Q: The target is a cytoplasmic protein from Gammaproteobacteria, possibly just one domain of it.

Target sequence: MNRFFNELIDTHVKIEDWIGQGKGDLEALLSRFDRNFTMISINGHKLDYLTLEAFFQNNCGTKDGIKIVMDKMEILAEWSQGALVSYVERQILPHNIETLRHSTVLLTLEGDEVLWRHLHETPASE

Starting minibinder: NEEDEALEALLKQFESMVEQFEKFLKKNAENGSDEEEKKRAFLVFFIMFEEFREELERYLKRQ

Co-folded model of the target and the binder:
């Protein structure tokens, strides 16, 4: 399995555990993100690292029963120190309440670690 | 009865979000958070409410 695809899957498993069950280690989750991390959220809001930290702090166990399904992961560009990856993320809440997003992420390498540098999300429909 | 259960879950989620937001407002009034921290916290709660709005829209479209 591609190391960037593994990183995407692993991080989303930890996010699902955190926001869904209130389980996991927030410090370990945040360590996957570059301190200069930025993102554009599904609603067009710009977030930096500190705002992402605050989001997770306020979303411990708030989405009980959520499942996060990753699909259509594709390397758009790859070089010696990183990759640009696109994917589809389906969030499934109990009783078939689902949302869908298209995401593009810039991942960088620092030694053997993969760091999230920038994420852009847009709403999607099937 | 599945629709009643879906509505109950949404109401519980909303109630939890409101309680968290109320705790945040009280904490900031008492602890004197700086302006950047306040802006960040409001952005976080706005995102949470927008996510709830999308979920509520999905529920309403089923009606």
């Amino acid at each position: 399995m591609n190391r960037f695809f593994n990183e995407l899957i692993d991080t989303h498993v930890k996010i699902e555990d955190w926001i869904g069950q209130g389980k996991g280690d927030l410090e370990a989750l945040l360590s996957r993100f570059d301190r200069n991390f930025t993102m554009i959220s599904i609603n067009g809001h710009k977030l930096d690292y500190l705002t992402l930290e605050a989001f997770f702090q306020n979303n411990c166990g708030t989405k009980d029963g959520i499942k996060i399904v990753m699909d259509k992961m594709e390397i758009l560009a790859e070089w010696s120190q990183g990759a640009l990856v696109s994917y589809v993320e389906r969030q499934i809440l109990p009783h078939n309440i689902e949302t869908l997003r298209h995401s593009t992420v810039l991942l960088t390498l620092e030694g053997d670690e993969v760091l999230w540098r920038h994420l852009h999300e847009t709403p999607a429909s099937e | 009865n599945e629709e009643d259960e879906a509505l109950e879950a949404l109401l519980k989620q909303f109630e939890s979000m409101v309680e968290q937001f109320e705790k945040f407002l009280k904490k900031n009034a008492e602890n004197g958070s700086d302006e950047e921290e306040k802006k960040r916290a409001f952005l976080v709660f706005f995102i949470m409410f927008e996510e709830f709005r999308e979920e509520l829209e999905r529920y309403l479209k089923r009606q």

A: All structures and outcomes here are computed rather than measured, so experiments could tell a different story.

Q: In the first round, does A9M do anything to binding at all?

A: Yes, it is predicted to strengthen it. Ala9, in the binder's first helix, only grazes the target's His95, while methionine reaches Leu93, Pro94, His95 and Ile97. The long, flexible side chain probably covers nonpolar surface that alanine leaves open. The binder's Tyr59 also meets the target's Ile97 as Leu10 leaves it, and its Glu51 gains a salt bridge to the target's Arg101. This design becomes the incumbent, the best so far and the base for the next mutation.

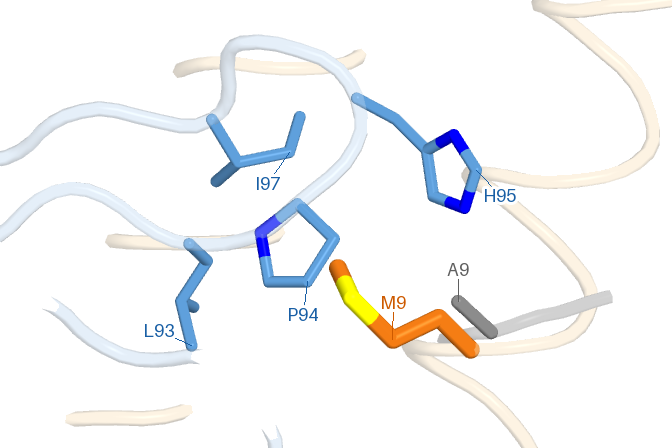
A9M beside the target's Leu93, Pro94, His95 and Ile97, with the old side chain gray, the new one orange and target residues blue. Each close-up shows one of several predicted models, with close polar atoms joined by dashes; some don't hold up in repeat predictions, and the text doesn't count them.

Q: Any binding benefit from R58Q?

A: Yes, a predicted benefit. In the incumbent's second helix, Arg58 just brushes the target's Ile97, Glu98, Thr99 and Glu126, and glutamine brushes the same residues except Glu126. Nearby, the binder's Glu54 leaves the target's Thr99, meets Ile42 and forms a salt bridge with Arg101. Removing a positive charge may free Glu54 to pair with the target. R58Q joins the incumbent.

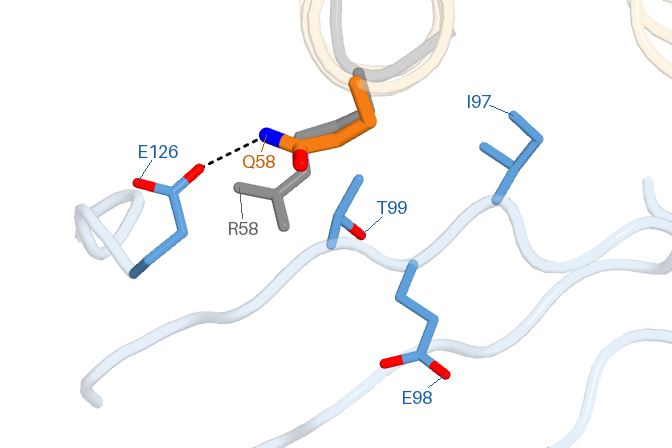
R58Q with the target's Ile97, Glu98, Thr99 and Glu126.

Q: Suppose K27A were introduced. What would happen to binding?

A: It would likely improve. Neither lysine nor alanine at this first-helix position keeps steady contact with the target. The start of the helix shifts, though: the binder's Glu2 and Glu3 replace Glu5 and Ala6 against the target's His95, and Glu5 replaces Met9 against Pro94. Alanine favors helices, so the effect may be indirect. The incumbent now carries A9M/K27A/R58Q.

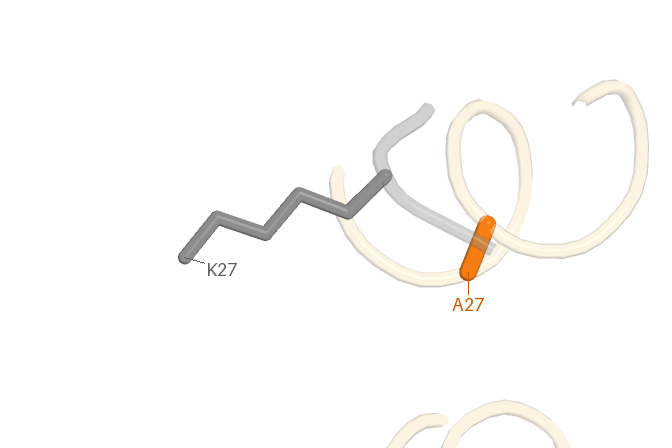
K27A with the old binder laid onto the new pose and no target residue close enough to draw.

Q: Should E5D be considered a gain-of-binding variant?

A: No, predicted binding is neutral. Glu5, early in the binder's first helix, rests against the target's Pro94, and so does aspartate. The extra length of glutamate seems unnecessary, and the incumbent stands.

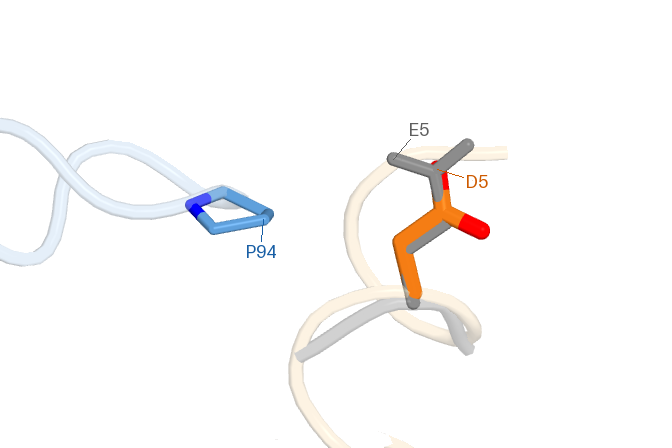
E5D next to the target's Pro94.

Q: Consider Y59F. Does it raise, lower or preserve binding?

A: It lowers it in the model. Near the end of the binder's second helix, both rings lie against the target's His95 and Ile97. The missing hydroxyl may suit this partly polar spot, but no lost contact explains the drop. Tyr59 stays.

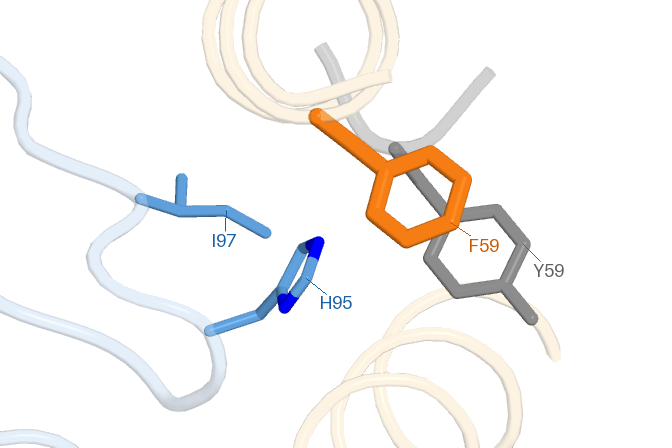
Y59F against the target's His95 and Ile97.

Q: Does E2Q do anything to binding?

A: Not really, it's predicted to be neutral. Glu2, at the binder's N-terminal tip, hydrogen-bonds to the backbone of the target's His95. Glutamine keeps that bond and also touches Pro94, suggesting the charge is dispensable. The incumbent is unchanged.

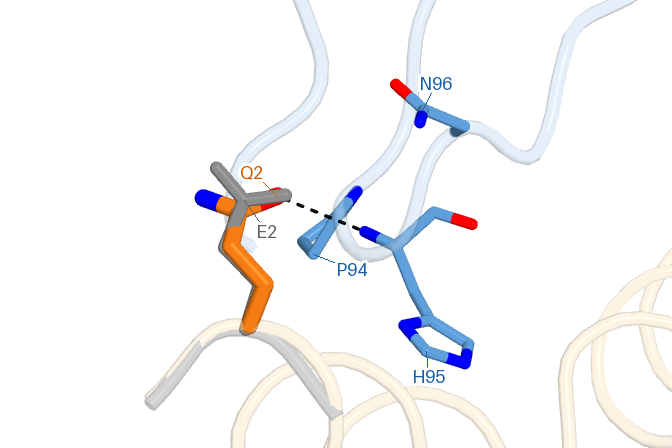
E2Q near the target's Pro94, His95 and Asn96.

Q: Any binding benefit from E3K?

A: No benefit and no harm are predicted. Glutamate and lysine at this first-helix position both lean on the target's His95. Since reversing the charge matters so little, the contact probably depends on the side chain's carbon stem. Glu3 remains.

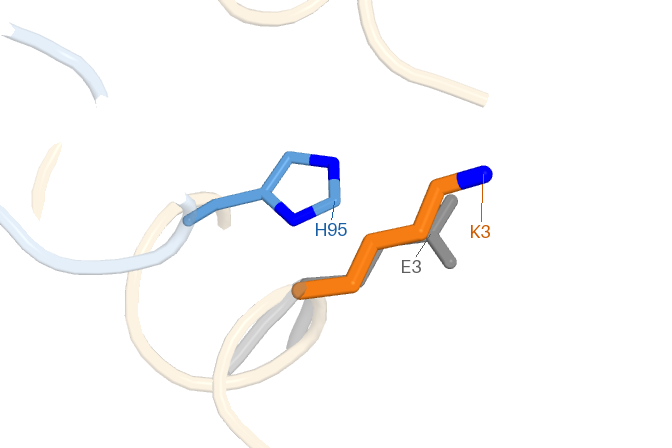
E3K beside the target's His95.

Q: Suppose the binder carried K23Q. What would happen?

A: Binding would probably weaken. Lys23, in the first helix, hydrogen-bonds to the target's Asn58, whereas the shorter glutamine finds no steady partner. The start of the helix also slips back, and the binder's Glu2 loses its bond to the target's His95. Lysine's reach may help hold this helix in place, and the incumbent keeps it.

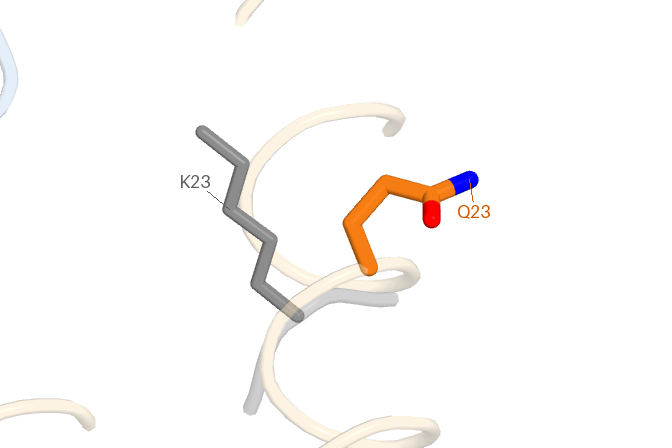
K23Q with the old binder laid onto the new pose and no target residue near enough to show.

Q: Should R40Q count as a gain-of-binding variant?

A: No, it loses a great deal of predicted binding. Arg40, early in the second helix, lies along the target's helical Leu50, Thr51 and Ala54. Glutamine still touches Thr51 and Ala54 and hydrogen-bonds to the Leu50 backbone, but the binder's Ile47 and Met48 lose the target's His45 and Asn58, respectively. Arginine's long side chain may seat the helix in a way that the new bond and other fresh contacts cannot. Arg40 stays.

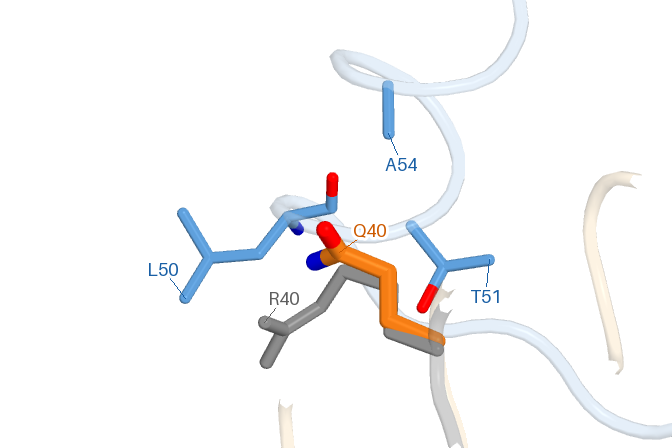
R40Q along the target's Leu50, Thr51 and Ala54.

Q: Consider V18G. Does it raise, lower or preserve binding?

A: It preserves it, by prediction. Neither residue at this spot midway along the binder's first helix makes steady target contact. Glycine often destabilizes helices, but no binding penalty shows here. The incumbent keeps Val18.

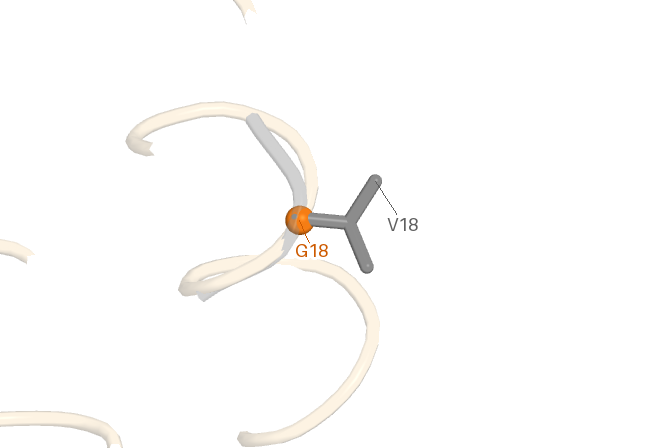
V18G, with no target residue close enough to draw.

Q: Does A6W do anything to binding?

A: Yes, it sharply weakens predicted binding. Ala6, in the first helix, sits against the target's Pro94, and tryptophan spreads over Pro94, His95 and Ile97. However, the binder's Glu2, Glu3 and Glu5 lose their hold on that loop. The bulky ring probably pries the helix tip away, so the mutation is dropped.

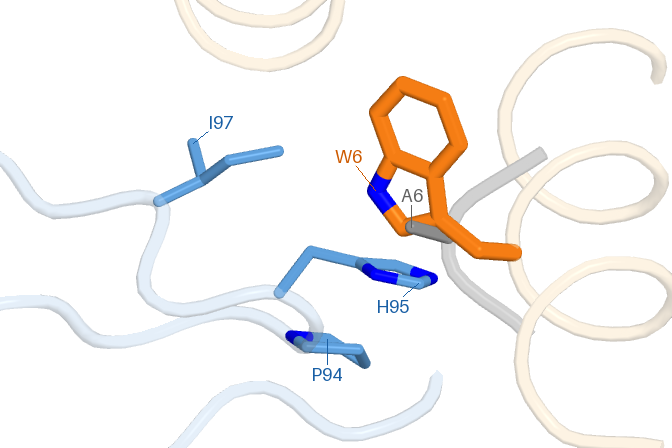
A6W against the target's Pro94, His95 and Ile97.

Q: Any binding benefit from L43N?

A: None. It's a major liability in the model. Leu43, in the second helix, nestles against the target's His45 and Thr51. Asparagine hydrogen-bonds to His45 but gives up Thr51, while the binder's Glu50 loses its own bond to His45 and Met48 leaves the target's Asn58. A small polar group seems a poor substitute for leucine's nonpolar bulk. Leu43 is retained.

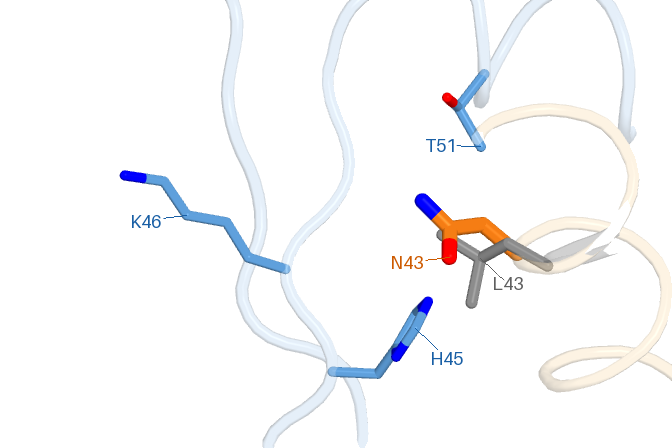
L43N with the target's His45, Lys46 and Thr51.

Q: Suppose E5W were introduced. What would happen to binding?

A: Probably little change at all. Like the binder's Glu5, tryptophan touches the target's Pro94, and it also reaches Asp64 and Gly65, hydrogen-bonding to Asp64. The binder's Lys12 meanwhile loses the target's Gly61. Position 5 apparently has room for bulk without rewarding it, and the incumbent holds.

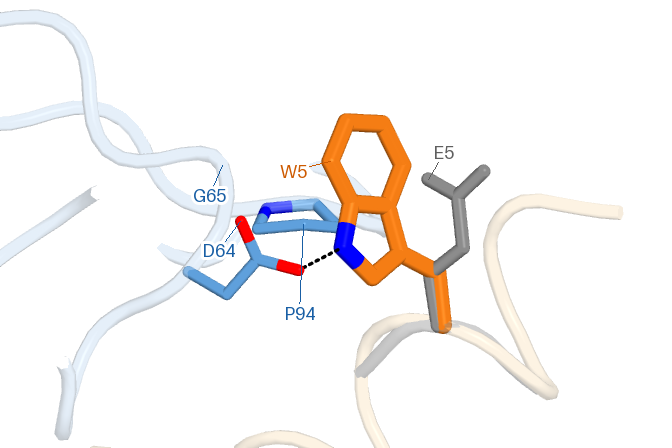
E5W beside the target's Asp64, Gly65 and Pro94.

Q: Should E5Q be considered a gain-of-binding variant?

A: No, modelled binding is neutral. Glutamine keeps glutamate's contact with the target's Pro94, and the binder's Lys12 and Gln13 gain contacts with the target's Thr62 to no clear effect. Position 5 seems indifferent to charge as well as size. Glu5 stays.

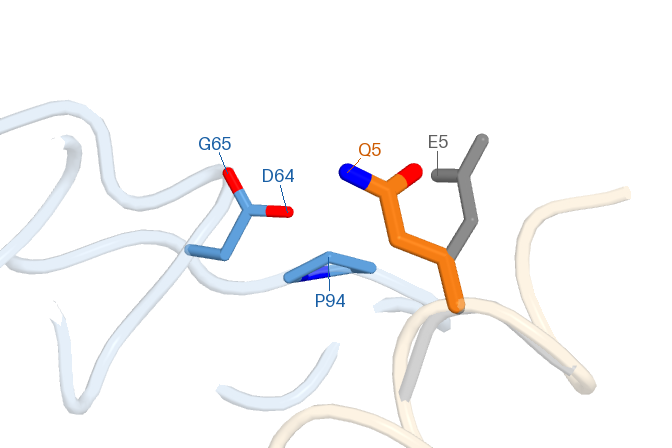
E5Q near the target's Asp64, Gly65 and Pro94.

Q: Consider R62T. Does it raise, lower or preserve binding?

A: It is expected to preserve it. Arg62, at the end of the second helix, touches the target's His95 and Asn96 and hydrogen-bonds to the Asn96 backbone. Threonine bonds to His95 instead, as does the binder's neighboring Gln63. One polar arrangement seems to substitute for another, and the incumbent keeps Arg62.

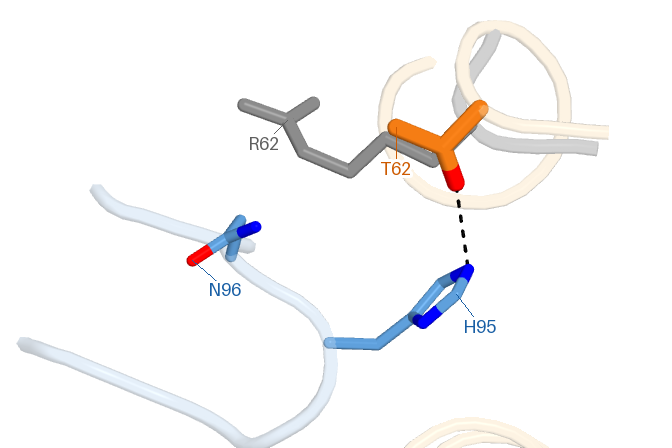
R62T with the target's His95 and Asn96.

Q: Does E51L do anything to binding?

A: Yes, the prediction is weaker binding. Glu51, midway along the second helix, rests on the target's Phe55 and forms a salt bridge with its Lys63. Leucine keeps the Phe55 contact but cannot pair with lysine, which likely explains the loss. Glu51 stays.

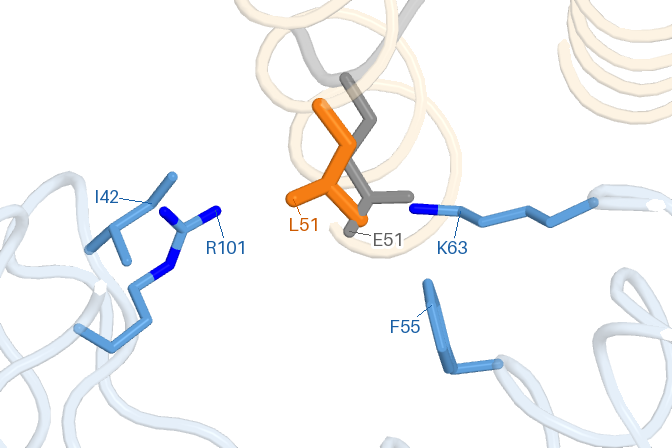
E51L among the target's Ile42, Phe55, Lys63 and Arg101.

Q: Any binding benefit from E2D?

A: No benefit, no harm, according to the prediction. Like the binder's Glu2, aspartate hydrogen-bonds to the backbone of the target's His95, and it adds a touch on Pro94. A shorter polar side chain apparently serves equally well, so the incumbent stands.

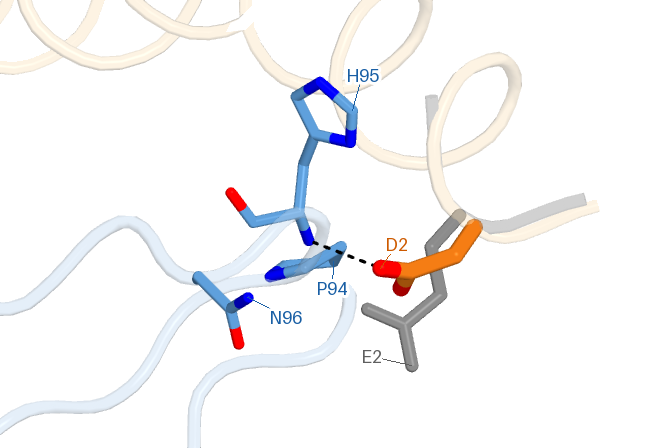
E2D near the target's Pro94, His95 and Asn96.

Q: Which design is best overall?

A: The one carrying A9M/K27A/R58Q, which is predicted to bind far better than the starting design, with a confidently modelled interface.

Final sequence: NEEDEALEMLLKQFESMVEQFEKFLKANAENGSDEEEKKRAFLVFFIMFEEFREELEQYLKRQ

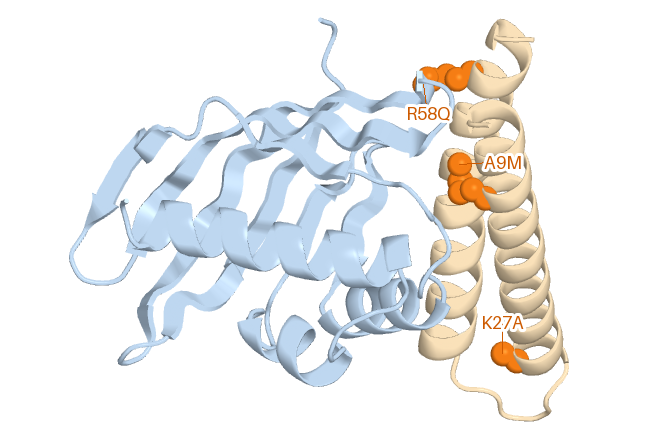
The final complex, with the target pale blue, the binder pale orange and the side chains changed by A9M/K27A/R58Q as orange spheres.

Q: What does this target want from a binder?

A: The predictions favor a second helix anchored by a long arginine at binder position 40, over the target's Leu50, Thr51 and Ala54, and a nonpolar leucine at 43, against His45 and Thr51. The binder's Val44, Ile47 and Met48 cover the target's Phe55, though their importance is untested. An acid at 51 suits the target's Lys63, as Glu55 may too. Glutamine is favored over arginine at 58, and tyrosine over phenylalanine at 59.

On the first helix, the predictions favor a small residue at 6, methionine at 9, which ends up against the target's Lys63 and Leu93, lysine at 23 to reach the target's Asn58, and alanine at 27. Positions 2, 3, 5, 18 and 62 tolerate the substitutions tried.

The changes to avoid are bulk at 6, shorter polar residues at 23, 40 or 43, and losing the charge at 51 or the hydroxyl at 59. In these models, an extra contact or hydrogen bond does not pay when the neighboring residues lose their grip.